Minibinder variants against tRNA-guanine(15) transglycosylase

The target was tRNA-guanine(15) transglycosylase from Euryarchaeota.

Target sequence: MSLAKDRLVTVRANDGRFTLGYPGASALHAFLPATANRVVIMEEAVPFVADGKNAMAKHVISSDPNIHAEDEVFVVDESDNLIATGMAVLSGSEMIGFNYGTAVKVRQGRNKK

Starting binder sequence: SAEARFRGELEEYKAALQQIAKEMRGGPSARHAAELLRIISDIFKLIARNQKFPLREIIQEIADLLADLIARFIEYRENQ

In silico complex, binder last:
Amino acid sequence: MSLAKDRLVTVRANDGRFTLGYPGASALHAFLPATANRVVIMEEAVPFVADGKNAMAKHVISSDPNIHAEDEVFVVDESDNLIATGMAVLSGSEMIGFNYGTAVKVRQGRNKK
Amino acid sequence: SAEARFRGELEEYKAALQQIAKEMRGGPSARHAAELLRIISDIFKLIARNQKFPLREIIQEIADLLADLIARFIEYRENQ
């Protein structure tokens, strides 16, 4: 029980930083309708982001316009499969408008169990 | 003080999560997931801006509560 919950949300004892892990993100993603907090990336980028690389704005197909910078977001493919969770560097509108730079700083990719 | 404001904001988020926990007794919903994600995003920002105040106990309480609430989504899906 507590071991599984530790993977959902982790807290560093020393400074109190905590993160939403991929299993926790997956749970919320399953209940949120498509587009909500999603950053949709093109198939070319999926393998790299699944391995934990950041999602670049040039690879973003669409995004939830309600995303603000520093929000927690779901990086998904075109079929809404969860690829990674992370922090938006750009707002939802900026991600689509920019053709350069980091859109999402990935916290955990699907392949990083 | 800055530390008192930080603690007060954390207590407000804790209360909001406790209210969501009450609402989820009838089952988790898309609205609850959206509220949790927004609160998670806001708490991450708050903690990042206040790292010099290591209010470990309340932060751990909030993390435990979040984990409990997220686990209810997992349990619901497993029972479908």

All structures and binding outcomes here were computed, and none was checked by experiment.

The S29T variant brought no predicted gain or loss relative to the template, meaning the best design so far, at this point the starting binder. Serine at this binder loop position only grazed target F31, and threonine did the same. The extra methyl group apparently found little to pack against, and the mutation was not kept.

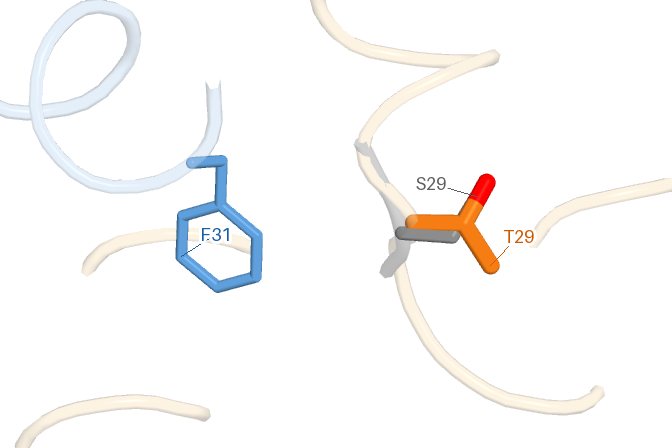
S29T beside target F31, with the old side chain in gray, the new one in orange and the target in blue. Each close-up shows one of several predicted models, with close polar atoms joined by dashes; only those that persist from model to model count as bonds in the text.

Predicted affinity following I74F turned out lower. In binder helix 3, I74 had rested against target L8 and A27. Phenylalanine held on to A27 but traded L8 for target L3, suggesting that the flat ring fitted this helical surface less well than a branched aliphatic chain. Isoleucine stayed.

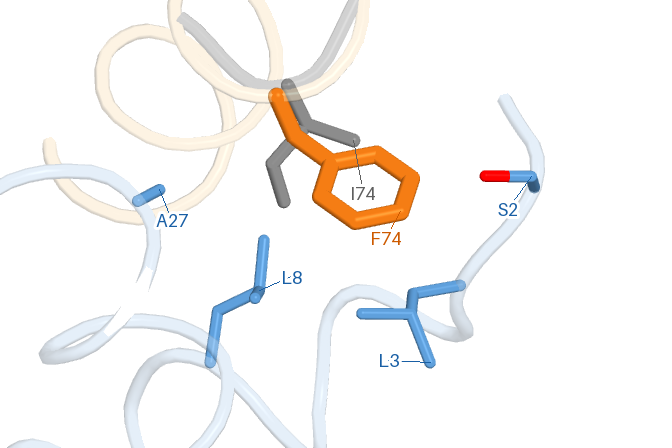
I74F with target S2, L3, L8 and A27.

The R77V variant, built from the template, was modelled as the weaker binder. Near the end of binder helix 3, R77 had lain across target A30 and F31, whereas the short valine reached only F31. New packing elsewhere, including binder L66 on target V9, did not compensate. Lost reach was a plausible cause, as was valine's modest helix propensity.

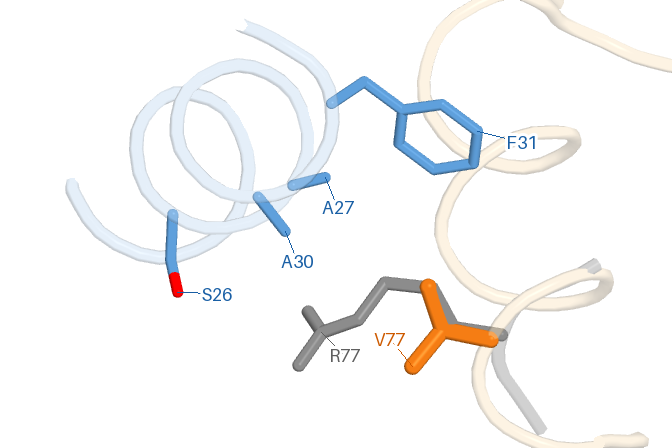
R77V with target S26, A27, A30 and F31.

The F73M variant was expected to bind more tightly than the template. Methionine in binder helix 3 met the same target residues as phenylalanine, L28 and F31. Binder A33 also gained contact with target F31, while some packing was lost, including binder I59 on target F18. The contacts did not clearly explain the gain, though a flexible hydrophobic chain may have settled more easily than a rigid ring. F73M was carried forward.

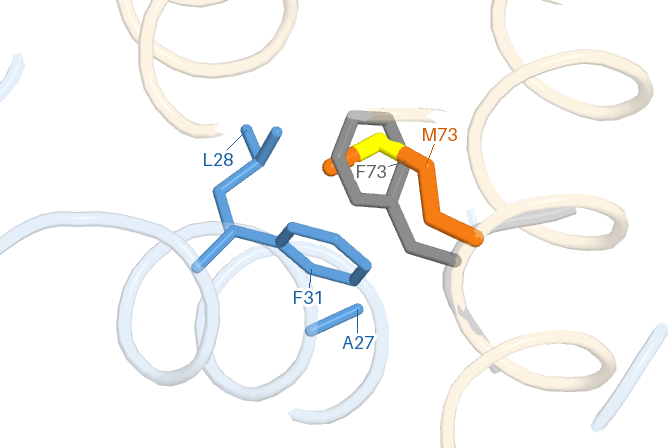
F73M with target A27, L28 and F31.

Against the target, R56E/R77D was predicted to perform worse than the new template. Both sites lay in binder helix 3. R56 had hydrogen-bonded to the backbone of target A13 and N14 and packed against A13 and G16, but glutamate only brushed A13. Binder D77 kept target F31 and lost A30, as valine had. The salt bridge from binder K45 to target D71 also disappeared. Neither charge reversal could be blamed alone.

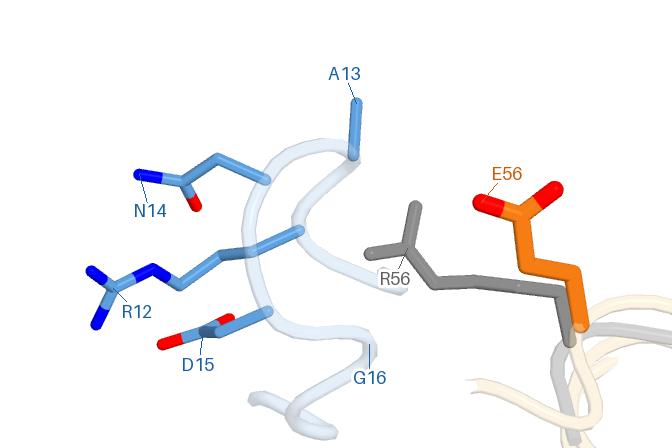
R56E with the target stretch from R12 to G16.

The M73V variant was a drop, predicted to bind far worse. Valine retained target F31 but touched A27 in place of L28, which both phenylalanine and methionine had reached. Binder position 73 therefore seemed to need a longer hydrophobic side chain, and branching close to the backbone may also have strained the helix. Methionine stayed.

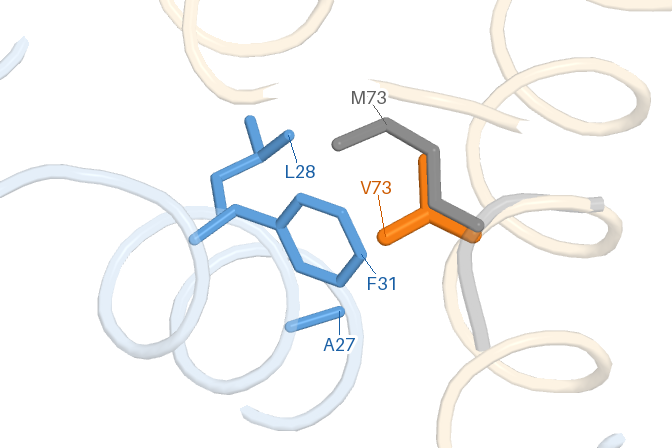
M73V with target A27, L28 and F31.

Computed affinity following A67S was essentially unchanged. Alanine in binder helix 3 had packed against target V9. Serine instead hydrogen-bonded to that residue's backbone and leaned on target K5, while binder A63 and L66 picked up packing on V9. The new bond may only have repaid the cost of taking a hydroxyl out of water. The template kept alanine.

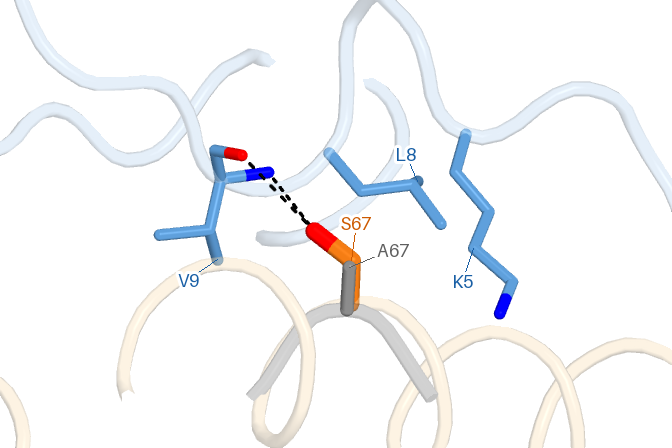
A67S with target K5, L8 and V9.

Built from the same template, A63Y was the weaker binder in the prediction. Both alanine and tyrosine at this helix 3 site contacted target F18. With tyrosine, however, binder I43 lost target F18, binder I47 lost target R17, and binder R56 lost its hydrogen bond to target A13. The large ring probably crowded neighboring side chains away from the target strand.

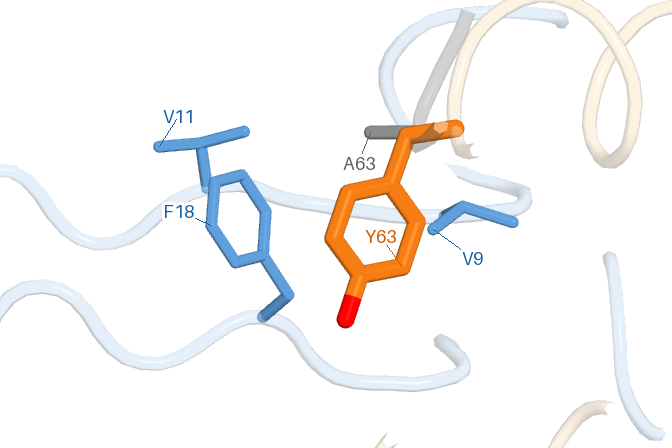
A63Y with target V9, V11 and F18.

The P28V variant was expected to bind about as tightly as the template. Proline and valine in this binder loop both sat against target F31, so either small nonpolar side chain seemed adequate. Farther away, binder S41 gained packing on target E72, and binder K45 lost its salt bridge to target D71. Proline was retained.

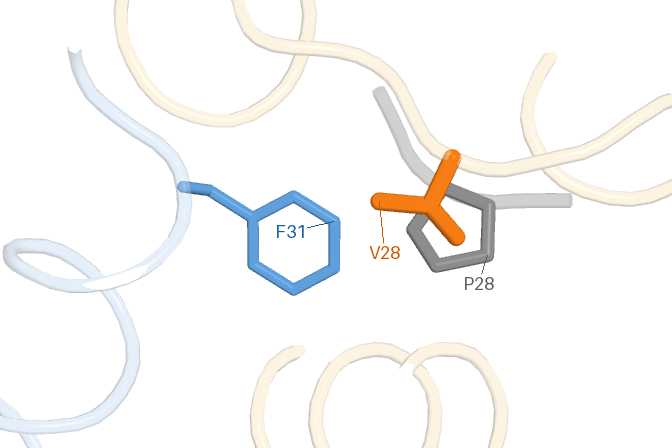
P28V beside target F31.

Against the target, R77K performed on par with the template in the model and was not adopted. Lysine preserved the packing on both target A30 and F31. Set beside the shorter valine, this suggested that binder position 77 depended on a chain long enough to span that patch, with no particular need for arginine's guanidinium group.

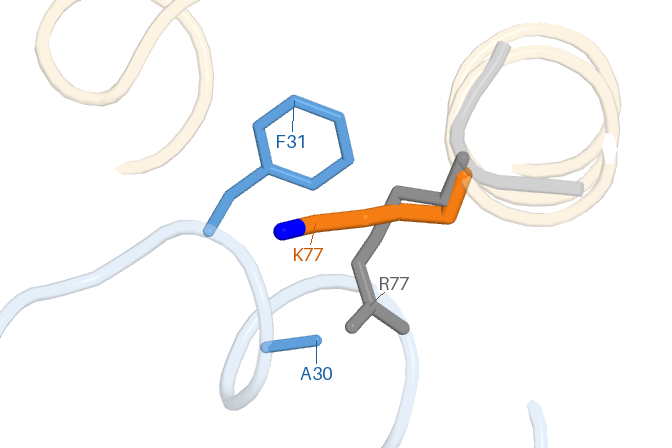
R77K with target A30 and F31.

The R56K variant gave no gain and no loss in predicted binding. Lysine kept the positive charge but gave up the backbone hydrogen bonds to target A13 and N14, making only glancing contact with A13. Binder I59 regained target F18, and binder A33 lost target F31. The bonds to this target loop seemed to add little, perhaps because water could replace them. Arginine stayed.

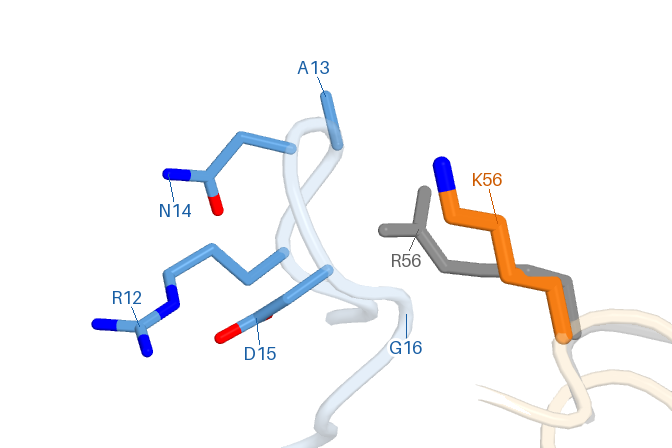
R56K with target R12, A13, N14, D15 and G16.

Modelled affinity following A34V came out lower. Alanine in binder helix 2 had scarcely reached target L32, and valine made firmer contact with target P33. Binder A30 and L37 also gained packing on that target loop, but binder I40 came away from target L20. The added bulk may have favored the loop at the expense of a more useful hydrophobic contact on the strand.

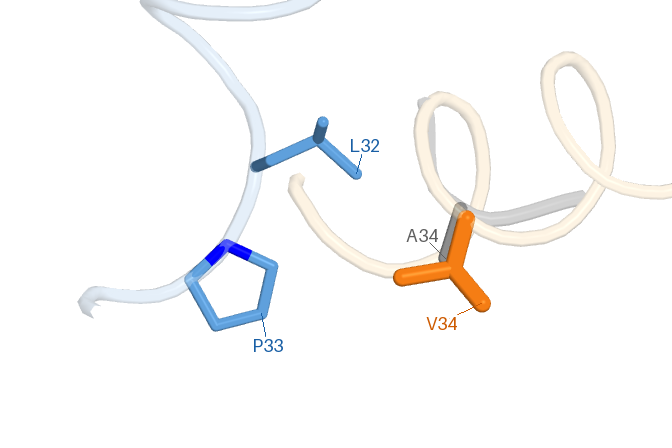
A34V with target L32 and P33.

The Y76W variant, made from the template, was predicted to be neither stronger nor weaker. Both aromatic side chains, late in binder helix 3, lay against target F31. The larger indole found no further partner, and binder A33 lost its own contact with F31. Extra ring area appeared to offer nothing here, and tyrosine was retained.

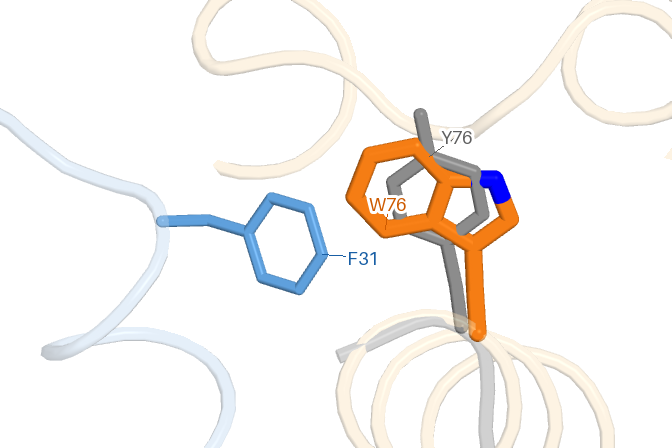
Y76W beside target F31.

Compared with the template, I43G was expected to bind more tightly. Isoleucine in binder helix 2 had packed against target F18, which glycine hardly reached. Neighboring binder F44 left target F18 and E72 and gained R17 and M87, while binder D42 came close to the like-charged target D71. Lost packing, charge repulsion and glycine in a helix are usually costs, so the contacts offered no simple explanation. Removing bulk may have let the helix settle differently. I43G joined F73M in the template.

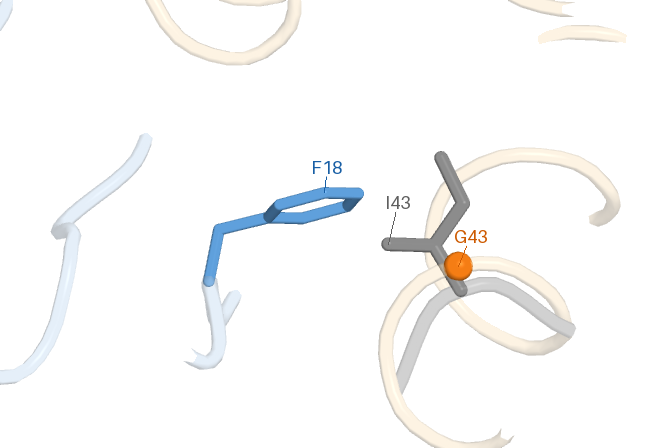
I43G beside target F18.

Against the target, S41Y/F44D was computed to perform far worse than that template. In binder helix 2, S41 had touched target D71 and hydrogen-bonded to the backbone of E72, and F44 had packed against target R17, T19 and M87. Neither replacement held a stable contact. The binder shifted, losing the salt bridge from its R38 to target D71 and the packing of its I40 on target L20. Tyrosine may have been too large, or aspartate repelled by the acidic target stretch from E70 to E72, but the effects were not separated.

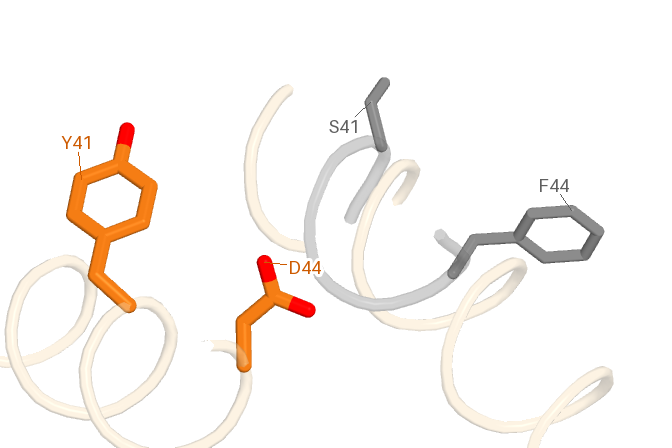
S41Y/F44D, with the old binder laid onto the new pose.

The F44N/R77L variant was a keeper, predicted to bind better. Binder N44 packed against target R17 and F18 and hydrogen-bonded to the F18 backbone, a natural role for a neutral amide beside a strand. Binder L77 covered target A30 and F31 and added A27, consistent with nonpolar reach mattering more than charge. Binder A33 also regained target F31, binder I47 gained target G16, and binder Q51 bonded to the backbone of target D15. Neither mutation was tested alone, so the credit stayed with the pair, and both entered the template.

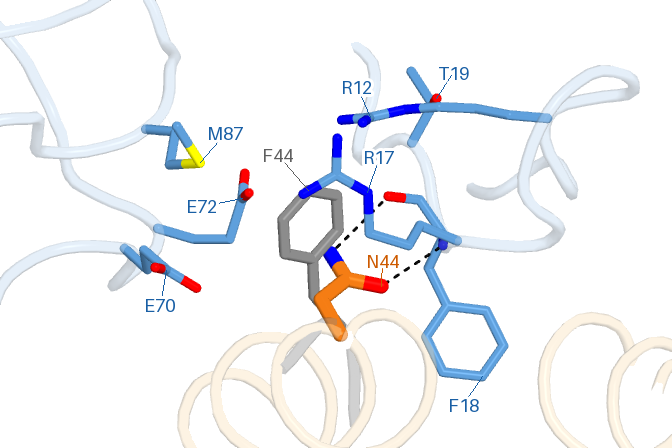
F44N with target R12, R17, F18, T19, E70, E72 and M87.

Predicted affinity following Q51A/R56K was about unchanged. Binder loop residue Q51 had packed against target D15 and bonded to its backbone, while binder R56 had bonded to the backbone of target A13 and touched G16. Neither alanine nor lysine kept a lasting contact, again suggesting that these links to the target loop contributed little. The pair was not adopted.

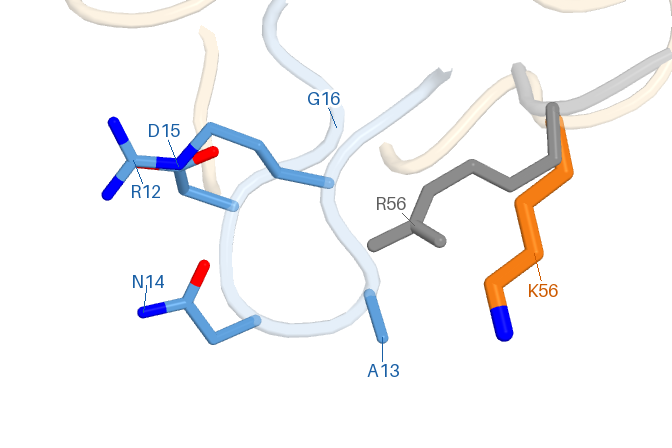
R56K from the Q51A/R56K variant, with target residues R12 to G16.

R56K alone was then built from the same template and was modelled as neither stronger nor weaker. Lysine again let go of target A13 and G16. Since the outcome was alike with and without Q51A, binder Q51 appeared dispensable as well. The template remained as it was.

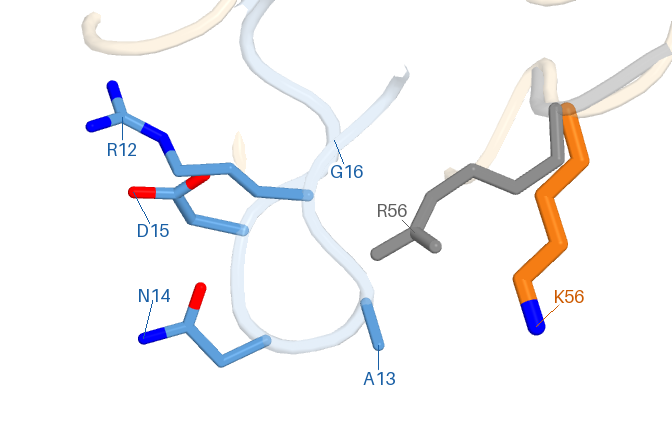
R56K alone, with target residues R12 to G16.

The best design overall was I43G/F44N/F73M/R77L. It was predicted to bind far better than the starting binder, and its interface was modelled with confidence.

Final binder sequence: SAEARFRGELEEYKAALQQIAKEMRGGPSARHAAELLRIISDGNKLIARNQKFPLREIIQEIADLLADLIARMIEYLENQ

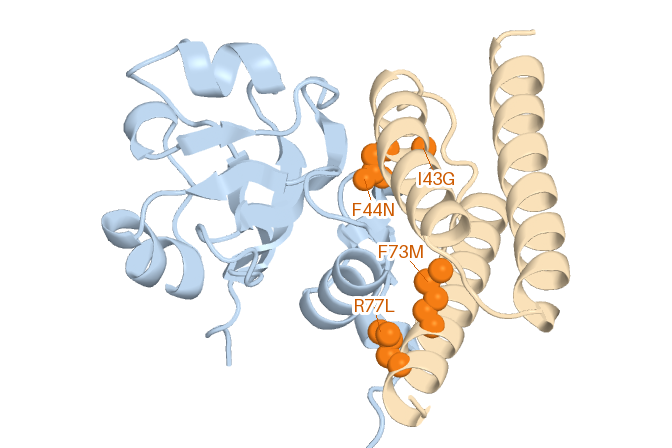
The whole final complex, with the target in pale blue, the binder in pale orange and the side chains that differ from the start as orange spheres.

The predictions favored a binder that covered the target's helical patch of L8, A27, L28, A30 and F31 with nonpolar side chains of suitable length. On binder helix 3, this meant methionine over phenylalanine and especially valine at 73, and isoleucine over phenylalanine at 74. Position 77 did best with a chain that reached target A30, as arginine, lysine and leucine all did. Binder positions 28 and 76 flanked target F31 and tolerated replacements of similar character.

Along the target's strands, the predictions favored small binder residues near target F18, with glycine at 43 and alanine at 63. The best design also placed a backbone-bonding asparagine at 44, though that was tested only together with R77L. It kept binder I40 on target L20, binder S41 bonded to the backbone of target E72, and binder R38 and K45 paired with target D71. Hydrogen bonds from binder positions 51, 56 and 67 made little predicted difference. The binder changes to avoid were valine at 34, 73 or 77, phenylalanine at 74, tyrosine at 63, and the acid-introducing pairs R56E/R77D and S41Y/F44D.